Side-chain recognition between a minibinder and a thioredoxin

A phenylalanine in a loop of thioredoxin from Methanotrichaceae presents its ring to a helical minibinder of 94 residues. Beside this loop, a strand of the target offers backbone groups for hydrogen bonding, and charged side chains lie on either side. The structures and binding outcomes described here are computational predictions, not experimental measurements.

Target, possibly one domain of the protein: MRSQDERAAFPEVVLTEFYTEACGFCREEAMILEELAEVFARKVEFRRIDAQVEGRLAEEQVVFNVPTLILERDGELVERFNGFVAGERLERAIRDALR

Starting binder: MSEEEKKRLEAIKKYLEKAREQIKEKMKFFSEEERKEIKERAKEKIKEIAEKYGLDAEALLNGGEEVDYEGLSDNTINNLVWFLAVLEVIEEMQ

Predicted structure:
């Protein structure tokens, strides 16, 4: 299907993780996000933002600590997680957002 | 969920969005070092709040475990505690 990339290029649900390289919980979260990215391929856009490199973005989202995950649908906040999030819990939140 | 619970959750969500906007605007007037201080002092206040209300401080600070208080969801409590702690520190430094 020639238009698959166009449909996949506009996911309604976006999950963004703010992290730093020194953050141990962030490394664990990243492995969970890699697994979820395969589960939700083409349905959810996963972003990882280095809060030290993109300090202004982290301040704009009022990132207090890392990891911080922000789940959005159509640009609107669905849920914010301040801290590490277990895979099962994050998967449930994503599935609820996709409903 | 009962209608009373839905109304309470909606009020909390509105409060949290206003708090986030307040923090965002107030943080603009602090230096980078002051913003770091606010975050560190907020962590100390979260430990104090956790002790006072019998909450799990490590879960509030780092996530990973559920925090439940008076029927509120773990994520709602985490957001409330963080935003309130940060706002309190900002007020102390102004």

In the starting model, the binder's I23, K39, W82, F83 and V86 gather around that phenylalanine, the target's F64. Binder residues N75, N78 and N79 hydrogen-bond along the target strand from E79 to N82. Each round makes one or more substitutions in the parent, the best design so far, and is judged against it. Substituted positions always belong to the binder, and target residues are identified as such.

Round 1. T to A at position 76 is strongly disfavored by the calculation, which finds no reliable binding arrangement. T76, in the fourth helix, has no persistent contact with the target, so the contacts do not explain the loss. The parent stays.

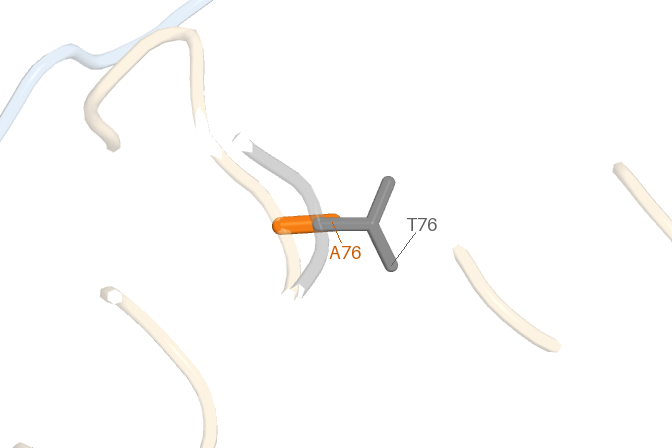
T to A at position 76, overlaid on the parent's pose, with the old side chain gray, the new one orange, and no target residue (blue in the close-ups) near enough to be drawn. Here and below, any dashes link polar atoms that lie close in one sampled model; the text goes by what most predictions agree on, which may be fewer bonds.

Round 2. With L to E at position 60, N to Y at 62 and N to R at 75, the binder is much less likely to bind, by the model, and its placement becomes uncertain. In the parent, L60 only grazes the target's N82, N62 rests on the target's F25, and N75 hydrogen-bonds to the target's E79 and R80 backbone. The loss cannot be assigned to one substitution, and none is kept.

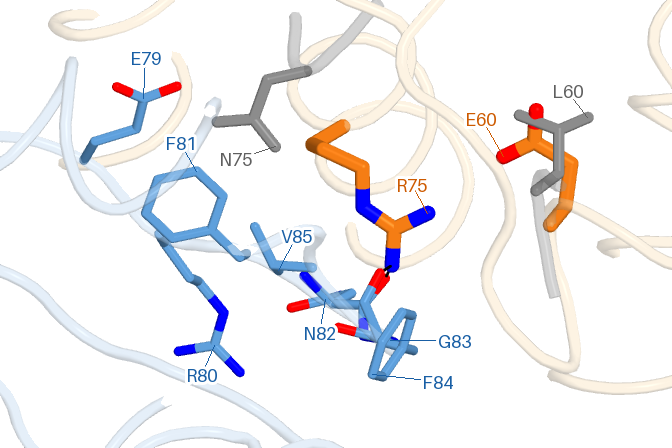
N to R at position 75 and L to E at 60, with target residues E79 through V85.

Round 3. I to M at position 23, D to W at 74 and N to Y at 78 are predicted to destabilize the complex greatly, leaving no dependable pose. The parent's I23 lies against the target's V62 and F64, D74 pairs with the target's R89, and N78 hydrogen-bonds to the target's N82. Tryptophan cannot form that salt bridge and tyrosine may be too long for the hydrogen bond, but neither is tested alone. The set is dropped.

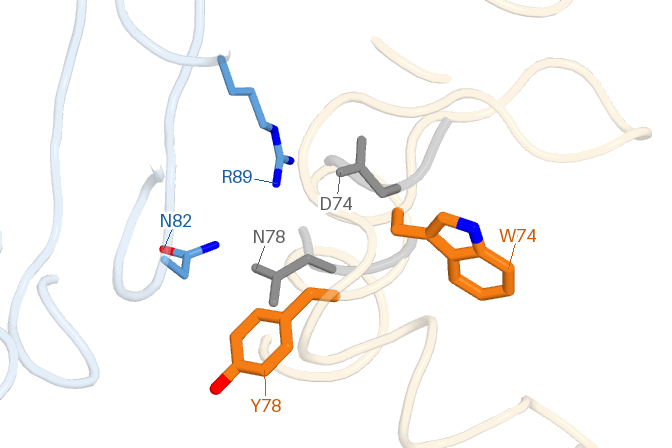
N to Y at position 78 and D to W at 74, overlaid on the parent's pose, with the target's N82 and R89.

Round 4. N to R at position 75, on its own, is disfavored by the calculation, and the binder has no well-defined placement. Arginine might seem a natural partner for the target's E79. Asparagine, however, also bonds to the target's R80 backbone and lies against its F81, a close fit that a longer side chain probably cannot reproduce. N75 remains.

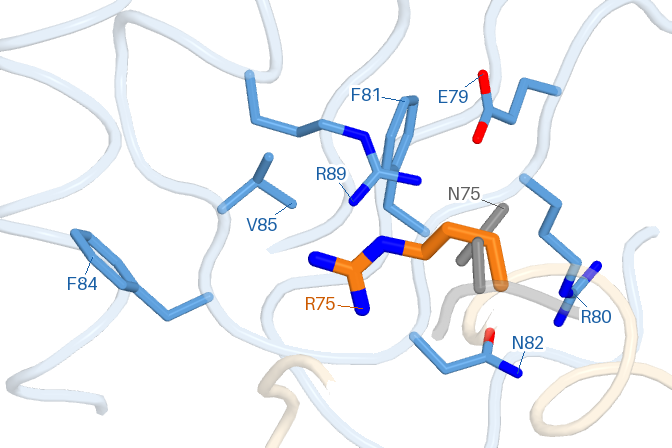
N to R at position 75, with target residues including E79, R80 and F81.

Round 5. R to Y at position 35 leaves predicted binding about the same. This second-helix residue trades its salt bridge with the target's E59 for a hydrogen bond to the target's V63 backbone, with its ring against E59 and F64. The binder's M27 and I38 also reach the target's F64, while its F83 loses that contact and its K39 loses a backbone hydrogen bond. Gains and losses appear to cancel, and the parent stands.

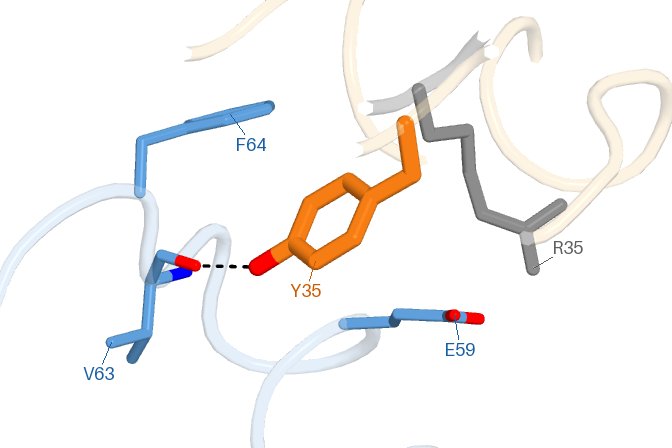
R to Y at position 35, with the target's E59, V63 and F64.

Round 6. K to E at position 43, N to G at 62 and F to L at 83 make the binder less likely to bind, by the model, and no trustworthy pose emerges. The parent's K43 hardly reaches the target's N65, whereas F83 contacts the target's F64 and R80. Glycine at 62 leaves no side chain to cover the target's F25 and may loosen the third helix, though its share is unknown. None is retained.

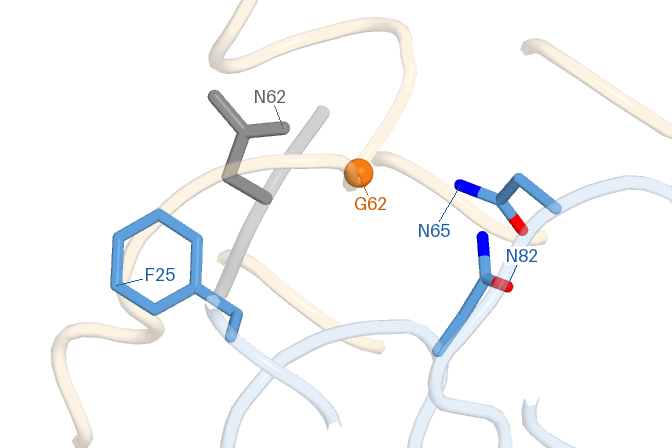
N to G at position 62, with the target's F25, N65 and N82.

Round 7. N to K at position 79 is predicted to destabilize the complex severely, and the docking becomes unreliable. From the fourth helix, N79 hydrogen-bonds to the target's R80 backbone and to its N82. A short amide can both donate and accept hydrogen bonds, while lysine only donates and reaches farther, which plausibly accounts for the result. N79 stays.

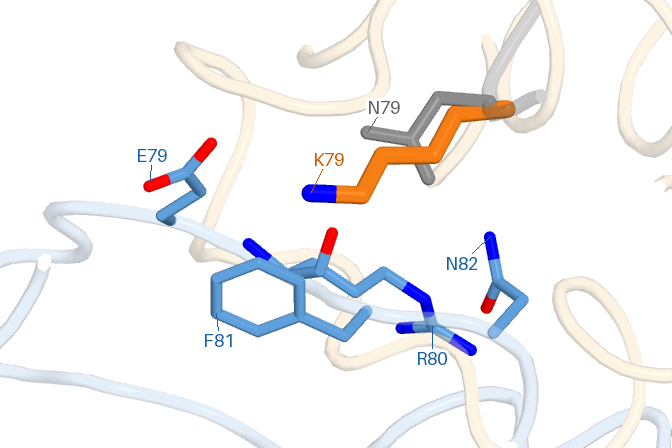
K in place of N at position 79, overlaid on the parent's pose, with target residues E79 through N82.

Round 8. The calculation strongly disfavors K to Y at position 24, G to L at 63 and N to Q at 75, and cannot place the variant with confidence. The parent's K24 brushes the target's E60 and V62, and G63 skims target residues N82 through F84. Leucine may crowd that loop, and glutamine may carry the amide beyond its partners on the strand. The parent is unchanged.

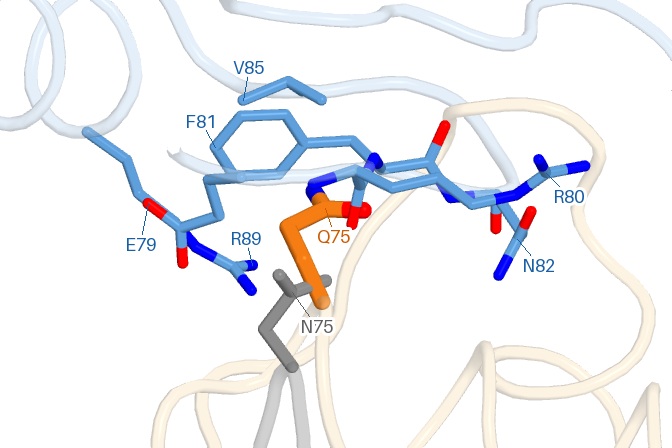
N to Q at position 75, overlaid on the parent's pose, with target residues including E79, R80 and F81.

Round 9. R to D at position 20, I to F at 23 and R to L at 35 leave the binder far less likely to bind, by the model, with its position unresolved. Aspartate is a poor substitute for the long R20 side chain against the target's V62, phenylalanine enlarges a residue already touching the target's F64, and leucine cannot pair with the target's E59. Any of these could contribute, and all are discarded.

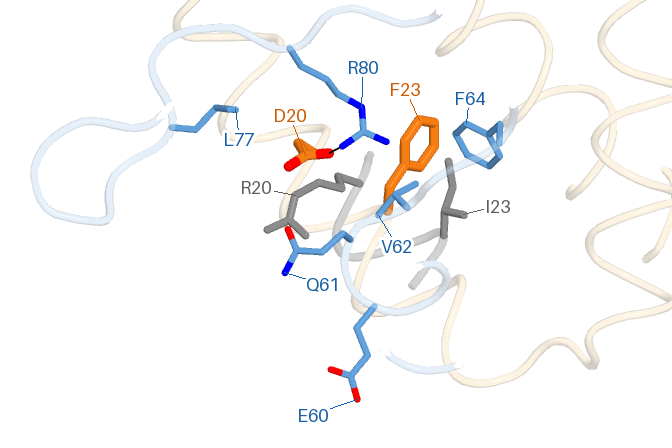
R to D at position 20 and I to F at 23, with target residues including V62, F64 and R80.

Round 10. I to P at position 23, K to R at 24 and E to W at 65 are heavily disfavored by the calculation, which gives no credible pose. K24 and E65 make only marginal contacts in the parent. Proline is the likeliest cause, since it could distort the first helix where I23 meets the target's V62 and F64, but this is not isolated. The parent stays.

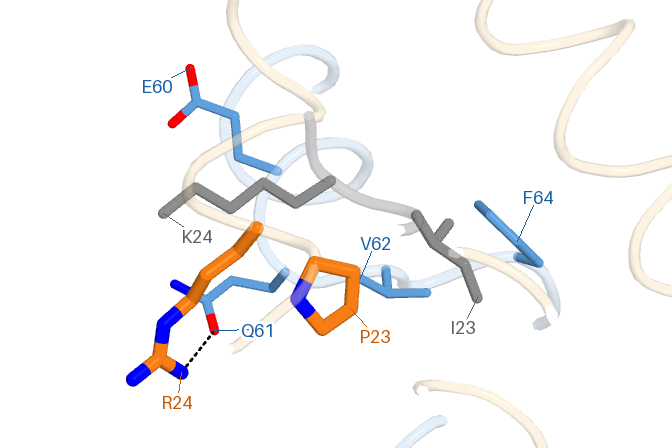
K to R at position 24 and I to P at 23, with the target's E60, Q61, V62 and F64.

Round 11. G to F at position 63, G to I at 64 and F to W at 83 are predicted to destabilize the complex greatly, and the binding mode is left undefined. The parent's G64 makes a main-chain hydrogen bond with the backbone of the target's F84. Bulky replacements may deny the glycine loop this close approach, and tryptophan may crowd the target's F64 and R80. None is adopted.

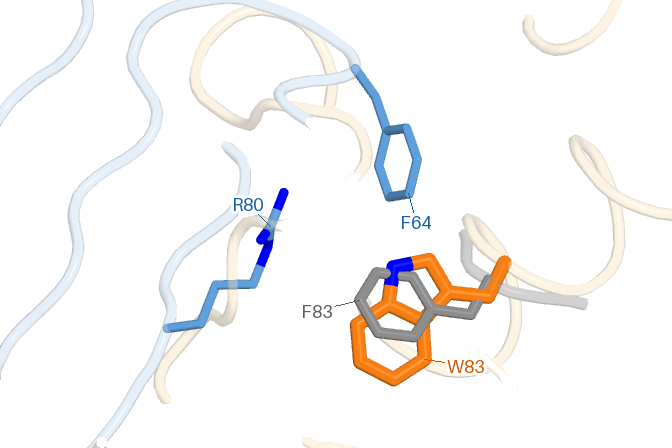
F to W at position 83, overlaid on the parent's pose, with the target's F64 and R80.

Round 12. F to I at position 83 is strongly favored by the calculation. Isoleucine keeps the contact with the target's F64 and gives up that with its R80. The binder's R20 moves from the target's V62 to its R80, despite their like charges. The contacts do not readily explain so large a gain, though removing the ring may relieve crowding. This variant becomes the parent.

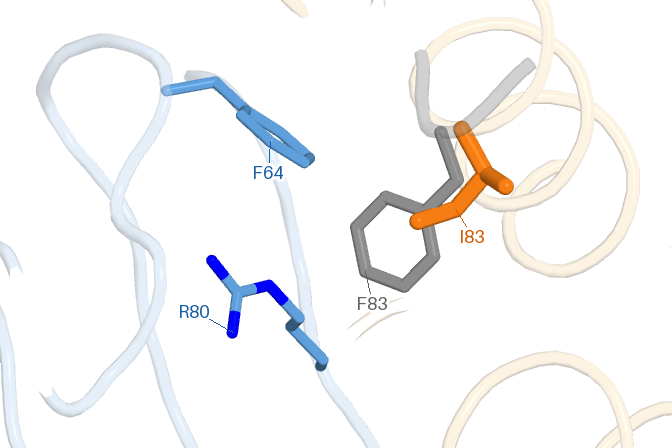
F to I at position 83, with the target's F64 and R80.

Round 13. With K to A at position 39, N to Q at 78 and V to F at 86, the binder is less likely to bind, by the model. Alanine loses the lysine's contact with the target's F64 and its hydrogen bond to the target's V63 backbone. Q78 keeps a bond to the backbone of the target's N82 but not to its side chain, and F86 still touches the target's F64. A new salt bridge from the binder's K24 to the target's E60 apparently does not compensate, and the parent stays.

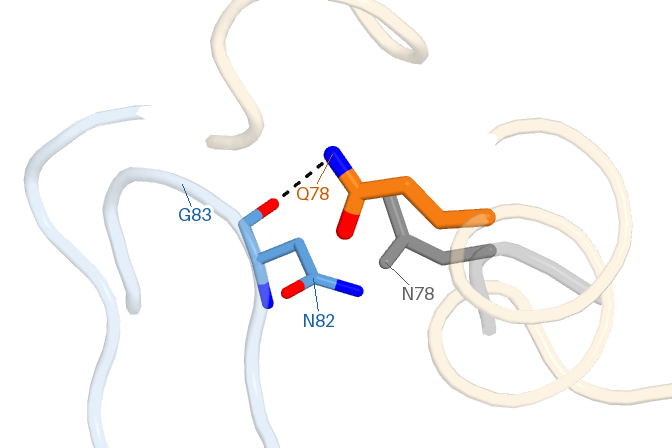
N to Q at position 78, with the target's N82 and G83.

Round 14. K to L at position 39, K to Q at 43 and I to D at 83 are predicted to stabilize the complex. Leucine gives up the hydrogen bond to the target's V63 but offers a wholly nonpolar side chain to the target's F64. D83 only grazes that ring, and Q43, like the lysine, scarcely meets the target's N65. The binder's N79 loses its bond to the target's N82, and its W82 leaves the target's N65. The contacts give no clear source for the gain, and all three substitutions pass into the new parent.

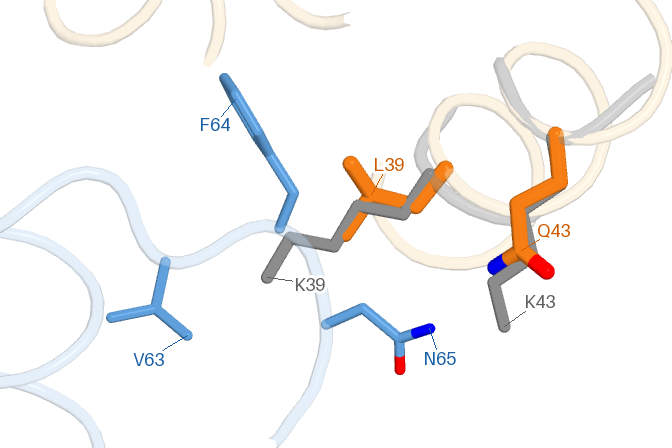
K to L at position 39 and K to Q at 43, with the target's V63, F64 and N65.

Round 15. The calculation strongly disfavors R to S at position 20, L to H at 61 and E to D at 66, and settles on no convincing pose. The parent's R20 lies along the target's R80, L61 brushes the target's N65, and E66 pairs with the target's R92. Serine and aspartate may be too short to maintain the contacts they inherit. The set is not kept.

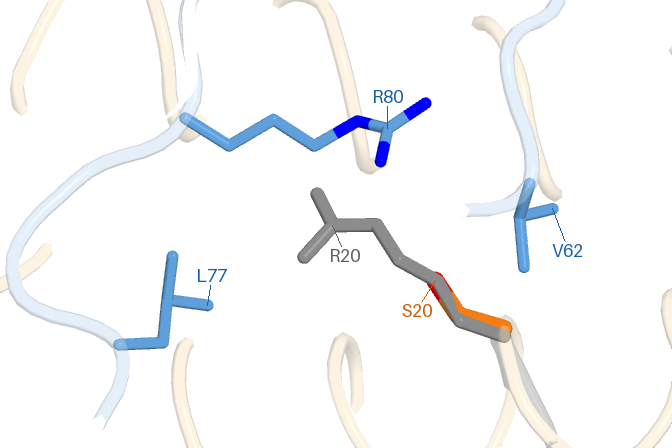
R to S at position 20, overlaid on the parent's pose, with the target's V62, L77 and R80.

Round 16. L to E at position 16, R to F at 20 and N to H at 62 make the binder more likely to bind, by the model. F20 spans the target's V62, F64 and R80 without the arginine's charge repulsion. H62 preserves the contact with the target's F25 and the main-chain bond to its F84, while position 16 stays clear of the target. The contacts of N79 and W82 lost in round 14 return, although E66 parts from the target's R92. F20 is a plausible but unproven source of the gain, and the whole set is carried forward.

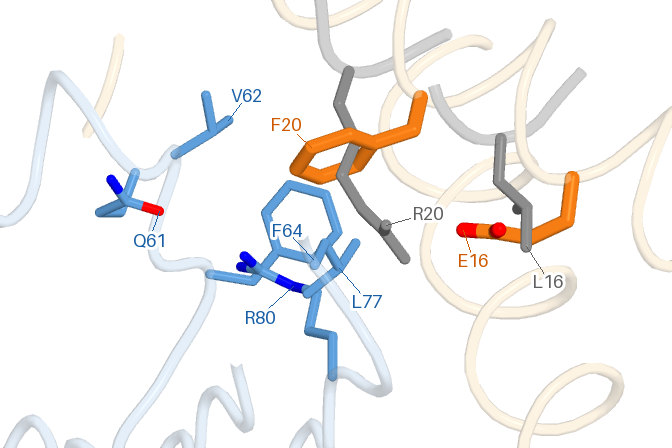
R to F at position 20 and L to E at 16, with target residues including V62, F64 and R80.

Round 17. E to W at position 66 is predicted to destabilize the complex markedly. In the current parent this loop glutamate forms a salt bridge with the target's R89, whereas tryptophan only skims the target's F84. The binder's D74 takes over the pairing with R89, but its W82 loses contact with the target's N82. An acid seems to serve here better than a large ring, and E66 remains.

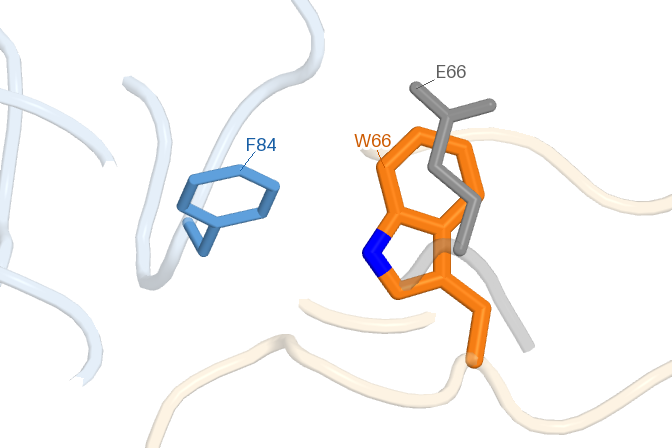
E to W at position 66, with the old binder overlaid on the new pose and the target's F84 drawn.

Round 18. F to Y at position 20, R to S at 35 and N to R at 75 are strongly disfavored by the calculation, and the pose becomes uncertain. Tyrosine brings a hydroxyl to a largely nonpolar contact, and serine cannot form the salt bridge with the target's E59. Arginine at 75 is already disfavored alone in round 4, so the other two cannot be judged separately. The parent holds.

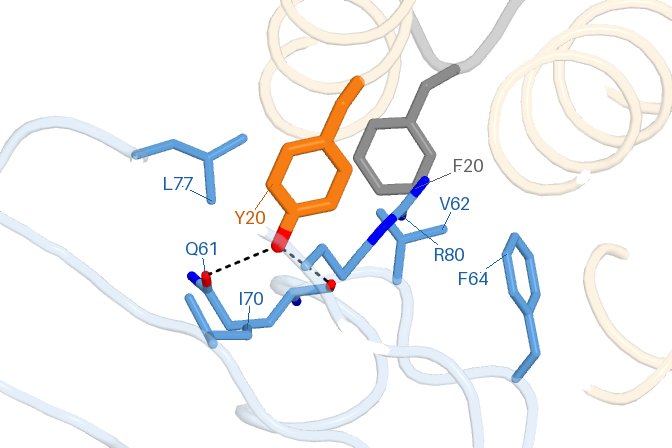
F to Y at position 20, with target residues including V62, F64 and R80.

Round 19. With L to I at position 60, N to H at 79 and V to T at 86, the binder is far less likely to bind, by the model, and has no secure placement. L60 is peripheral in the parent, but histidine may fit poorly where N79 bonds to the target's R80 and N82. Threonine also puts a hydroxyl where valine meets the target's F64. None is retained.

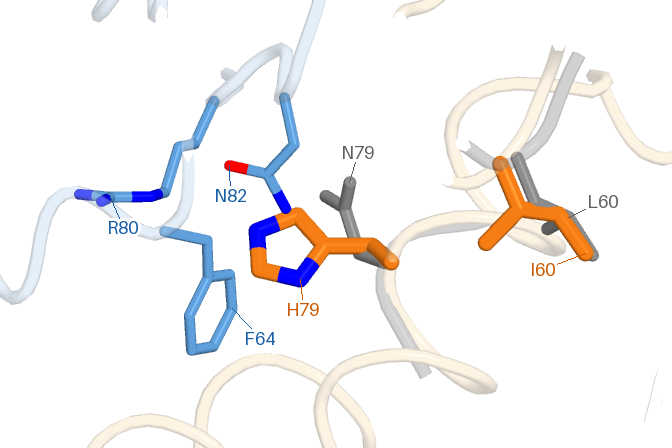
N to H at position 79 and L to I at 60, with the target's F64, R80 and N82.

The best design overall is the one from round 16, which differs from the start by E16, F20, L39, Q43, H62 and D83. The calculation favors it strongly over the starting binder and models its interface with confidence.

Final binder: MSEEEKKRLEAIKKYEEKAFEQIKEKMKFFSEEERKEILERAQEKIKEIAEKYGLDAEALLHGGEEVDYEGLSDNTINNLVWDLAVLEVIEEMQ

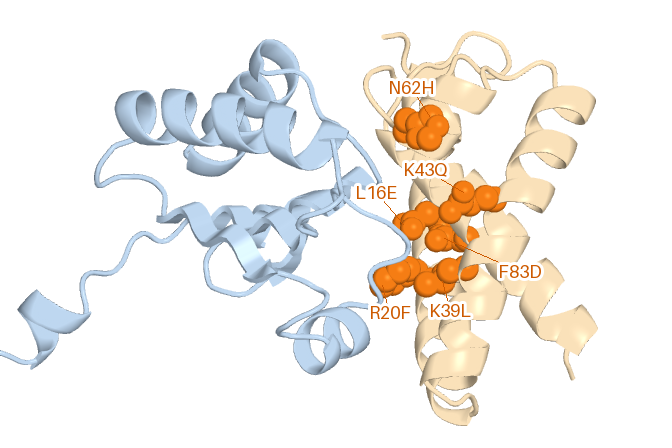
The final complex, with the target pale blue, the binder pale orange and the side chains that differ from the start as orange spheres.

The predictions favor a nonpolar enclosure for the target's F64, supplied by the binder's F20, I23, L39, W82 and V86. Position 83 does better with isoleucine than with phenylalanine, and the best design carries an aspartate there that hardly contacts the ring. Along the target strand, the calculation prefers short amides at binder positions 75 and 79, where arginine and lysine, respectively, are each disfavored alone.

At the edges, the favored design lays H62 on the target's F25 and uses the main chains of H62 and G64 to bond with the target's F84. It pairs E66 with the target's R89, and R35 with the target's E59, although tyrosine at 35 does about as well. The predictions argue against tryptophan at 66 and against alanine at 76, even though T76 makes no lasting contact. Bulk at glycines 63 and 64 and proline at 23 also appear best avoided, with less certainty because they are tested only alongside other substitutions.